# Side-chain replacements in a minibinder against a protein adenylyltransferase

A leucine on a helix of the target, a protein adenylyltransferase, offered a hydrophobic foothold at a site that also held several acidic side chains. The binder set against it was a 92-residue miniprotein.

Target sequence: MKTFQEIREILTENKEKIQGTYKVKKLGIFGSYVRGEQREDSDVDVLVTFEEPVSLLKLVNFENYLQDMTGTKMDVVPEKSIRPELRDIILDEVIYI

Starting binder: SRALRARVRAAFDHVRGMPLTNPRAYKDAVKNLARLLQALEARPDLSADNRRLIAEVLRYFDLYKAYKVFYYYGGKDPDGDSNFVFVGPENQ

Structure prediction before any mutation:
């Protein structure tokens, strides 16, 4: 199981490639990994904004891409898809790459 | 390869037959289909049959963009559905 810092390092090292390949504007980590509360089966919660709207297929392709890169299960959430009641909670804890 | 097309077809059929009552299971099935589709697309012998199947899958998901999808955030869904949100045109 990787730590938040290990995941952060991998994504930071590949940031330019991620942004170019998937047209990502912003990328951040939130949830249990940021709080140090992750379990062995926990997904890494990733907040994303894209330069343009993406289909579900493109979203899951991106999720698979990050999983392959980090070796860790990813749950990618577009910022525009956050439930309104959860938005402030997520945005308060997210750490951007 | 003919075997890889069969796997893509089976995964696509599985996704199309799934109820949307379990967003996590649905997303996982789409992720599996996406991996197989990428593998098919990456074949150096990308045949017309491969291209037709890829186009068929892409068209299905383009049409699906017109539908509202469930929101996702870790563990906070009151219905016990957990942590899965699809993005649709209405949420852009």
């Amino acid at each position: 199981m990787k730590t938040f810092q290990e995941i952060r390092e991998i994504l930071t090292e590949n940031k330019e490639k991620i942004q170019g390949t998937y047209k990502v504007k912003k990328l951040g980590i939130f949830g249990s990994y940021v709080r140090g509360e992750q379990r062995e089966d926990s997904d890494v919660d990733v907040l994303v904004t894209f330069e343009e709207p993406v289909s579900l297929l493109k979203l899951v392709n991106f999720e698979n891409y990050l999983q392959d890169m980090t070796g860790t299960k990813m749950d990618v959430v577009p910022e525009k898809s956050i439930r309104p009641e959860l938005r402030d909670i997520i945005l308060d804890e997210v750490i951007y790459i | 390869s003919r075997a890889l097309r069969a796997r893509v077809r089976a995964a696509f059929d599985h996704v199309r037959g799934m109820p949307l009552t379990n967003p996590r299971a649905y997303k996982d099935a789409v992720k599996n289909l996406a991996r197989l589709l990428q593998a098919l697309e990456a074949r150096p012998d990308l045949s017309a049959d491969n291209r037709r199947l890829i186009a068929e899958v892409l068209r299905y998901f383009d049409l699906y963009k017109a539908y509202k999808v469930f929101y996702y955030y870790g563990g906070k869904d009151p219905d016990g559905d957990s942590n899965f949100v699809f993005v649709g045109p209405e949420n852009q």

That leucine, target Leu56, initially lay against binder Val30 and Phe86. Each round altered the current lead, the best design up to that point. All effects on binding were computational judgements of predicted interfaces, with neither structures nor outcomes measured. Below, residues belong to the binder unless assigned to the target.

## Round 1: Arg24Tyr and Arg35Asn

Arg24Tyr and Arg35Asn, both in the second helix, were predicted to weaken binding. Arg24 had formed a salt bridge with target Asp43, while Arg35 had paired with target Asp68 and rested on target Asn64. Neutral side chains cannot supply that charge pairing, a plausible cost, although the variant could not be placed reliably.

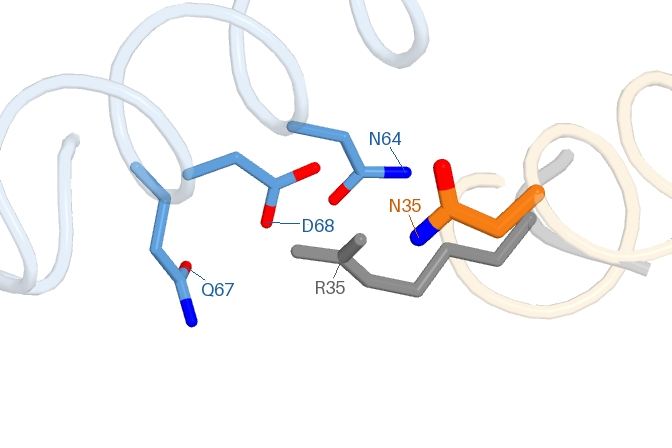
Arg35Asn overlaid on the earlier pose, with the old side chain gray, the new one orange, and target Asn64, Gln67 and Asp68 blue. Dashes in these pictures mark polar contacts in a single prediction; the text follows the consensus of the predictions, so the two can differ.

## Round 2: Gln38Thr and Val87Gln

Gln38Thr with Val87Gln was predicted to be neutral. Either side chain at helix position 38 only grazed target Asn61. The binder shifted, bringing Phe70 onto target Leu56, and loop position 87 traded a faint touch on target Leu59 for equally faint ones along target Ser81 to Pro84. The starting design remained the current lead.

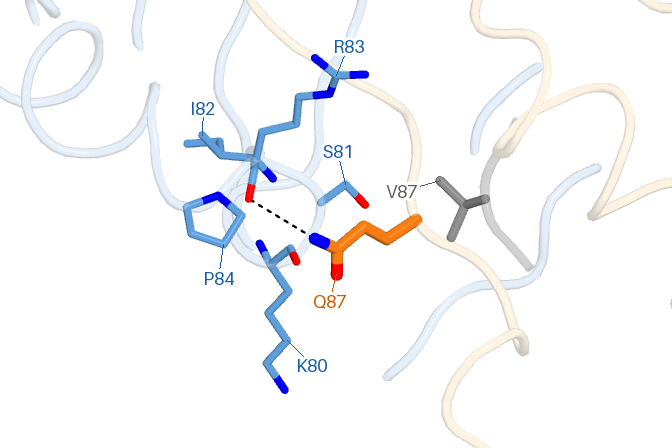
Val87Gln beside target Lys80 to Pro84, with the old binder overlaid on the new pose.

## Round 3: Lys27Arg and Arg35Gly

Predicted binding fell sharply with Lys27Arg and Arg35Gly. In the second helix, Lys27 had bridged target Glu63 and Asp75. Arginine preserves that charge, but glycine at 35 cannot pair with target Asp68 and tends to destabilize helices. No dependable pose emerged, so the explanation stayed tentative.

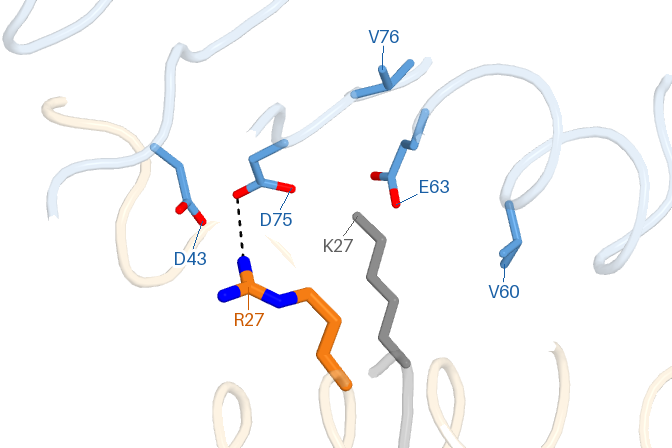
Lys27Arg among target Asp43, Val60, Glu63, Asp75 and Val76.

## Round 4: Val30Asn and Tyr71Glu

Val30Asn and Tyr71Glu were predicted to strengthen binding, and this variant became the current lead. In the second helix, Asn30 largely gave up valine's packing against target Leu56 and Val60. On the first strand, Tyr71 had leaned on target Arg83, whereas Glu71 only brushed target Ser81.

The benefit may have come from the accompanying shift in pose: Lys27 hydrogen-bonded to the backbone of target Val76, Tyr64 met target Leu56, and the Phe70 backbone bonded to target Ser81.

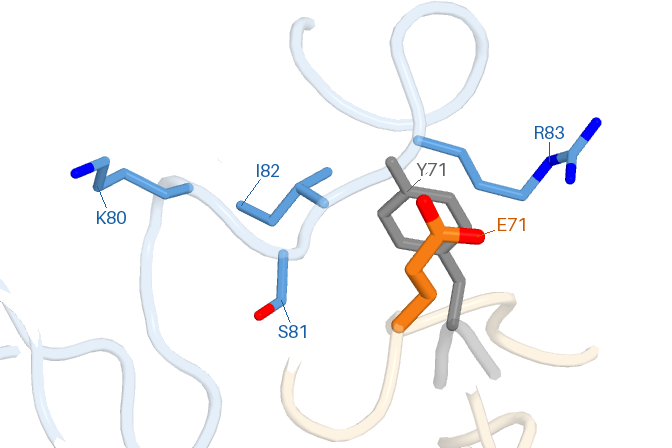
Tyr71Glu near target Lys80, Ser81, Ile82 and Arg83.

## Round 5: Asn30Val and Asn50Asp

The prediction for Asn30Val with Asn50Asp was beneficial, and both were carried forward alongside Glu71. Valine again nestled against target Leu56 and Val60, a nonpolar surface ill suited to an amide, although hydrogen bonds to target Val76 and Gln67 disappeared. Position 50, in the third helix, made no lasting target contact in either form. Restored packing was the likelier cause, but the replacements were not separated.

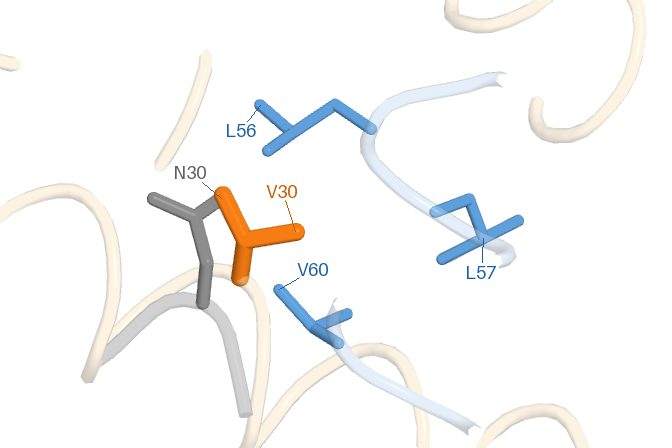
Asn30Val facing target Leu56, Leu57 and Val60.

## Round 6: Arg35Ile and Glu71Leu

Arg35Ile and Glu71Leu were predicted to be strongly deleterious. Ile35 lost the salt bridge to target Asp68 and scarcely reached target Asn64. Glu71 had settled against target Arg83 in the current lead, but Leu71 lay on target Leu56 in a shifted pose. New packing elsewhere apparently failed to offset these losses and a loosening of Lys31 from target Glu63 and Asn64.

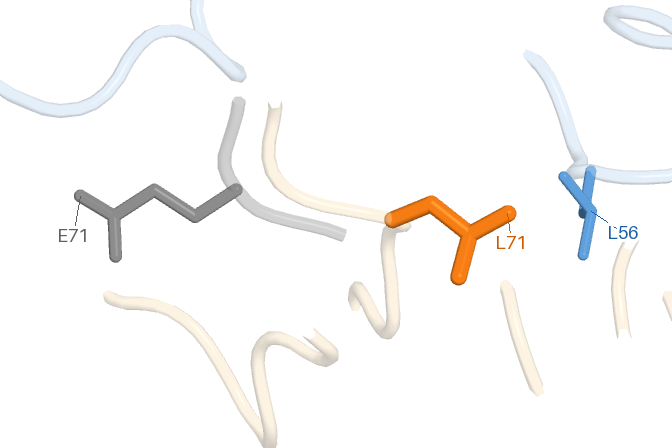
Glu71Leu and target Leu56, with the old binder overlaid on the new pose.

## Round 7: Val30Leu and Ala66Phe

Together, Val30Leu and Ala66Phe weakened predicted binding. Leu30 kept valine's partners. In the loop before the first strand, Ala66 had fitted against target Leu59 and made a backbone hydrogen bond with target Val54. Phe66 instead lay on target Leu56, whose backbone bond with Tyr64 vanished. The ring may have been too bulky to let the two backbones meet.

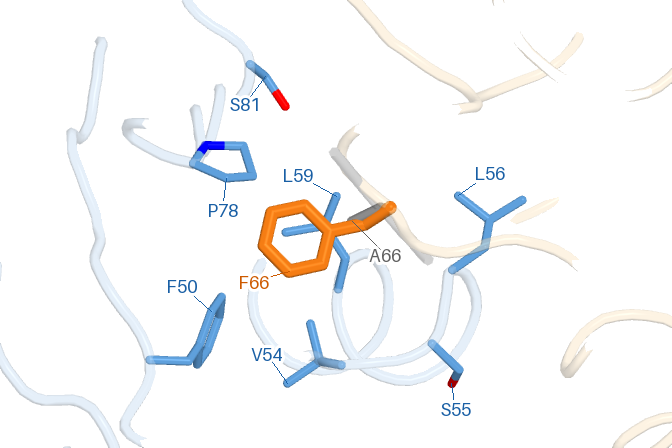
Ala66Phe with nearby target residues including Val54, Leu56 and Leu59.

## Round 8: Tyr67Asp, Glu71Gln and Tyr73Ala

Tyr67Asp, Glu71Gln and Tyr73Ala left predicted binding essentially unchanged and were not kept. In the loop, Asp67 retained contact with target Lys80 but not target Pro53. Gln71 still lay against target Arg83, and position 73 still only skimmed target Arg83 and Leu86. Neither these rings nor the charge at 71 seemed essential in this setting.

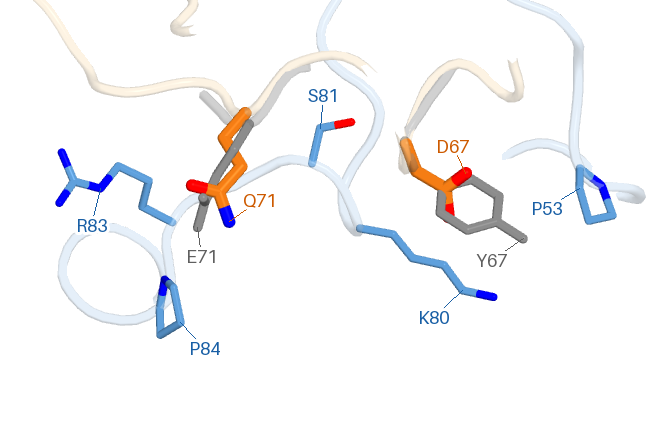
Tyr67Asp and Glu71Gln with target Pro53, Lys80, Ser81, Arg83 and Pro84.

## Round 9: Arg24Asn and Lys31Asn

Arg24Asn with Lys31Asn was predicted to weaken binding greatly. The second helix lost salt bridges from Arg24 to target Asp43 and from Lys31 to target Glu63, though Asn31 still touched target Val60 and hydrogen-bonded to target Asn64. The binder moved, breaking the loop's backbone bonds with target Val54 and Leu56. Any relief of repulsion between Arg24 and target Lys73 was apparently outweighed.

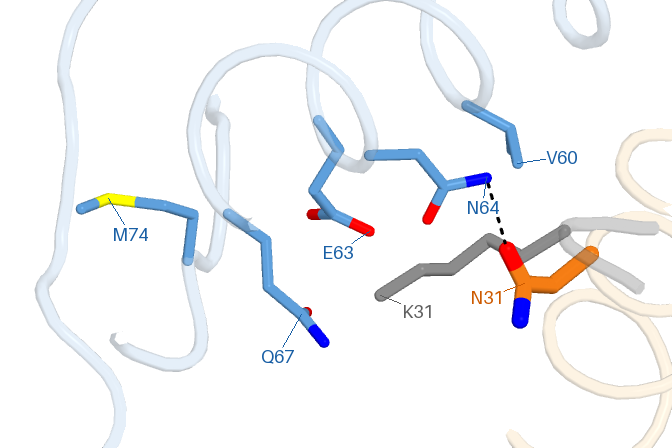
Lys31Asn near target Val60, Glu63, Asn64, Gln67 and Met74.

## Round 10: Lys65Pro, Tyr73Leu and Phe84Tyr

Stronger binding was predicted for Lys65Pro, Tyr73Leu and Phe84Tyr, and all three entered the current lead. On the second strand, Phe84 had rested on target Val77; Tyr84 lay against target Asp75 and hydrogen-bonded to it, as its added hydroxyl allows. Leu73 packed against target Arg83, which tyrosine had hardly reached. Pro65 remained at the fringe of the interface but may have stiffened its loop.

Elsewhere, Tyr72 gained contact with target Ile82, while target Leu56 lost its packing with Phe61 and its backbone bond with Tyr64. No single replacement could be credited.

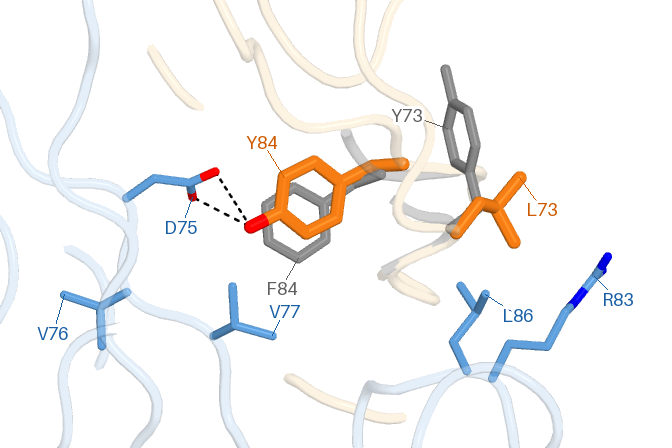
Phe84Tyr and Tyr73Leu with target Asp75, Val76, Val77, Arg83 and Leu86.

## Round 11: Phe61Leu, Leu73Pro and Pro78Glu

A large predicted loss followed Phe61Leu, Leu73Pro and Pro78Glu. Leu61, in the third helix, still met target Leu57, and Pro73 still met target Arg83. In the loop between the strands, however, Glu78 lost the backbone hydrogen bond that Pro78 had made to target Arg39. Proline, lacking an amide hydrogen, may also have disturbed the first strand.

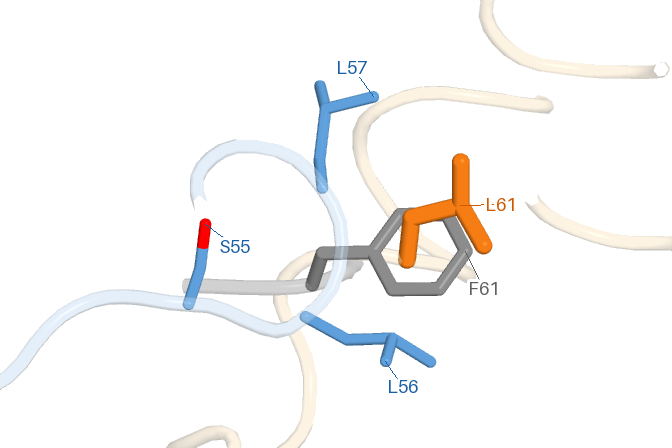
Phe61Leu beside target Ser55, Leu56 and Leu57.

## Round 12: Tyr72Ile and Ser82Lys

Tyr72Ile and Ser82Lys were predicted to be severely deleterious. From the first strand, Tyr72 had lodged among target Phe30, Val77, Ile82 and Ile90, its backbone bonded to those of target Ser81 and Arg83. Loop residue Ser82 had hydrogen-bonded to target Asp45 and Asp75. The pose shifted and neither new residue held a contact, even though lysine's charge might seem suited to those aspartates.

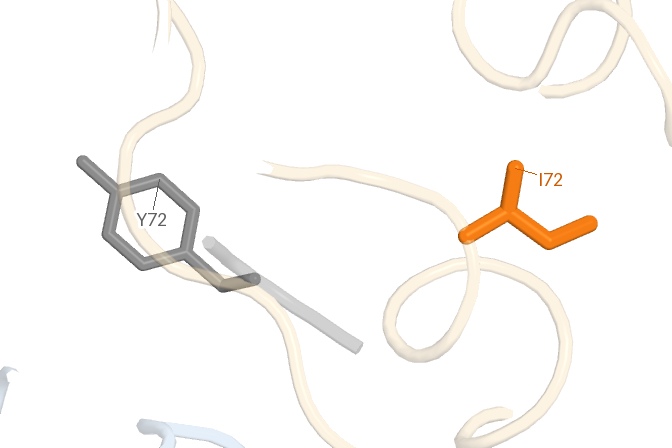
Tyr72Ile with the old binder overlaid on the new pose and no target residue near enough to draw.

## Round 13: Tyr26Arg and Phe61Trp

With Tyr26Arg and Phe61Trp, modelled binding was much weaker. Tyr26, in the second helix, had covered target Leu56, while arginine found no stable partner. Trp61 reached both target Leu56 and Leu57, but Tyr72 slipped off target Ile82 and Tyr84 stopped packing against target Asp75. Either the lost aromatic cover or the added bulk could have been responsible.

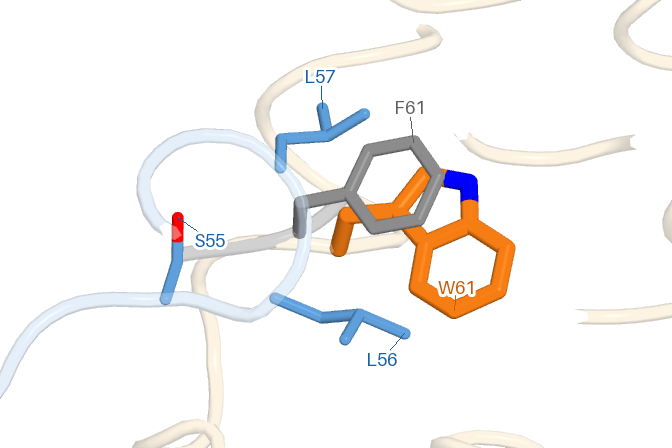
Phe61Trp against target Ser55, Leu56 and Leu57.

## Round 14: Tyr64Ala and Tyr72Glu

Tyr64Ala plus Tyr72Glu was predicted to weaken binding. Loop residue Tyr64 had only glanced off target Ser55 and Leu56, so alanine surrendered little direct contact. Glu72 lost all of tyrosine's packing and backbone bonds, and the binder shifted. A carboxylate is costly to bury among hydrocarbon side chains, making position 72 the likelier cause.

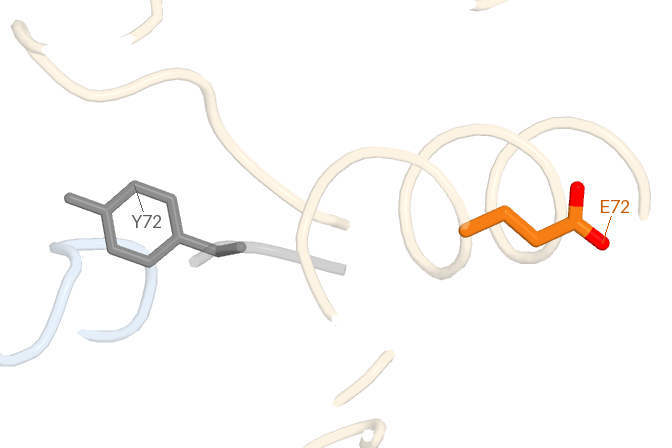
Tyr72Glu with the old binder overlaid on the new pose and no target residue within drawing range.

## Round 15: Arg35Glu, Phe61Thr and Lys76Glu

Arg35Glu, Phe61Thr and Lys76Glu greatly reduced predicted binding. The charge reversals erased salt bridges from Arg35 to target Asp68 and from loop residue Lys76 to target Asp45. Thr61 still touched target Leu57, though threonine offers less nonpolar surface. Presenting acids to an acidic surface probably contributed to the loss.

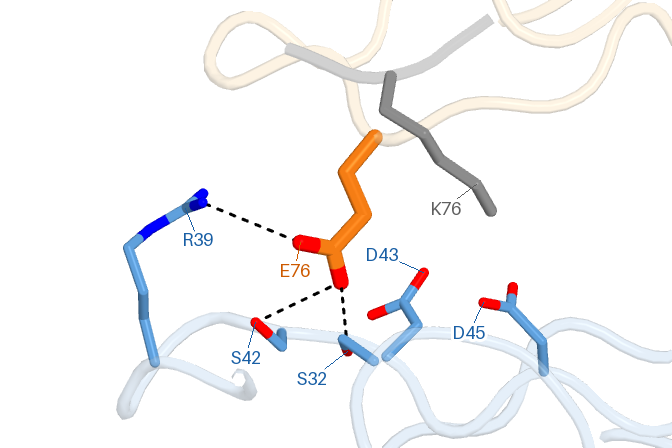
Lys76Glu near target Ser32, Arg39, Ser42, Asp43 and Asp45.

## Round 16: Glu71Gln and Tyr72Leu

The computed effect of Glu71Gln with Tyr72Leu was deleterious. Glu71 had formed a salt bridge with target Arg83 in the current lead; in a shifted pose, Gln71 bonded to the backbone of target Lys80 instead. Leu72 made no lasting contact. Since Gln71 had been tolerated in round 8, albeit in an earlier lead, suspicion fell mainly on the missing tyrosine.

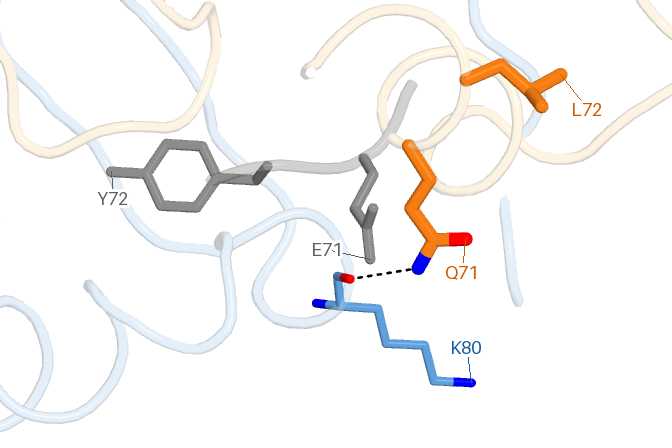
Tyr72Leu and Glu71Gln with target Lys80, the old binder overlaid on the new pose.

## Round 17: Phe61Leu and Lys76Arg

Phe61Leu and Lys76Arg were expected to weaken binding. Leu61 again stayed on target Leu57, but Arg76 lost the salt bridge to target Asp45 despite keeping its charge. The broader guanidinium group may have fitted poorly, or leucine may have covered the target less well than phenylalanine.

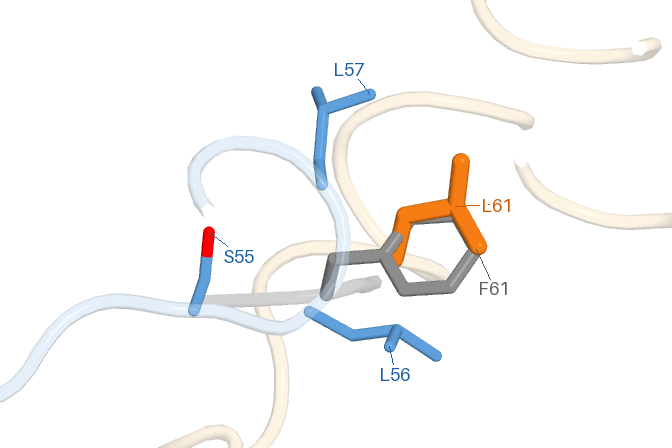
Phe61Leu alongside target Ser55, Leu56 and Leu57.

## Round 18: Lys27Met, Arg35Met and Phe70Tyr

Much weaker binding was predicted for Lys27Met, Arg35Met and Phe70Tyr. Met27 rested on target Leu56 and Met35 on target Asn64, but the salt bridges to target Glu63, Asp75 and Asp68 were gone, suggesting that length could not substitute for charge. On the first strand, the ring at 70 moved from target Leu56 to target Ser81, and Glu71 parted from target Arg83.

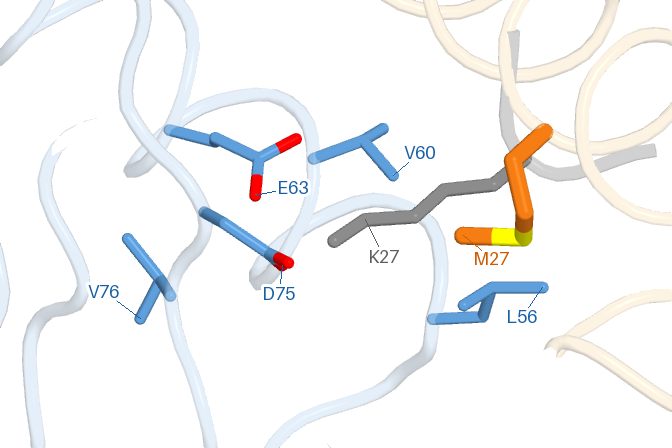
Lys27Met among target Leu56, Val60, Glu63, Asp75 and Val76.

## The final design

The round 10 variant was the best overall, with predicted binding far stronger than that of the start. It carried Asn50Asp, Lys65Pro, Tyr71Glu, Tyr73Leu and Phe84Tyr, and its interface was modelled with confidence.

Final binder: SRALRARVRAAFDHVRGMPLTNPRAYKDAVKNLARLLQALEARPDLSADDRRLIAEVLRYFDLYPAYKVFEYLGGKDPDGDSNYVFVGPENQ

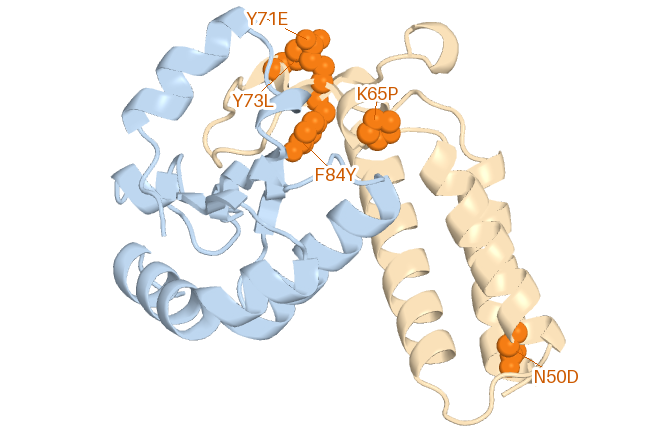
The final complex, with the target pale blue, the binder pale orange, and side chains that differ from the start as orange spheres.

## What this target wants from a binder

The predictions favored positive side chains facing the target's acids: Lys27 and Lys31 at target Glu63, Lys27 also at target Asp75, Arg35 at target Asp68, and Lys76 at target Asp45. The hydroxyl-bearing Ser82 and Tyr84 added hydrogen bonds to this acidic surface.

They also favored nonpolar cover for the target's helix, with Tyr26, Val30 and Phe70 on target Leu56 and Phe61 on target Leu57. A small Ala66 accompanied close backbone pairing with target Val54. Tyr72 appeared to anchor the first strand among target Phe30, Val77, Ile82 and Ile90, where isoleucine, leucine and glutamate all lost contact. Its neighbours Glu71 and Leu73 lay against target Arg83.

Because replacements came in groups, these preferences remained inferences. On that footing, the predictions argued against neutralizing or reversing the positive charges, removing the ring at 26 or 72, exchanging Phe61, crowding position 66, or putting proline in the first strand.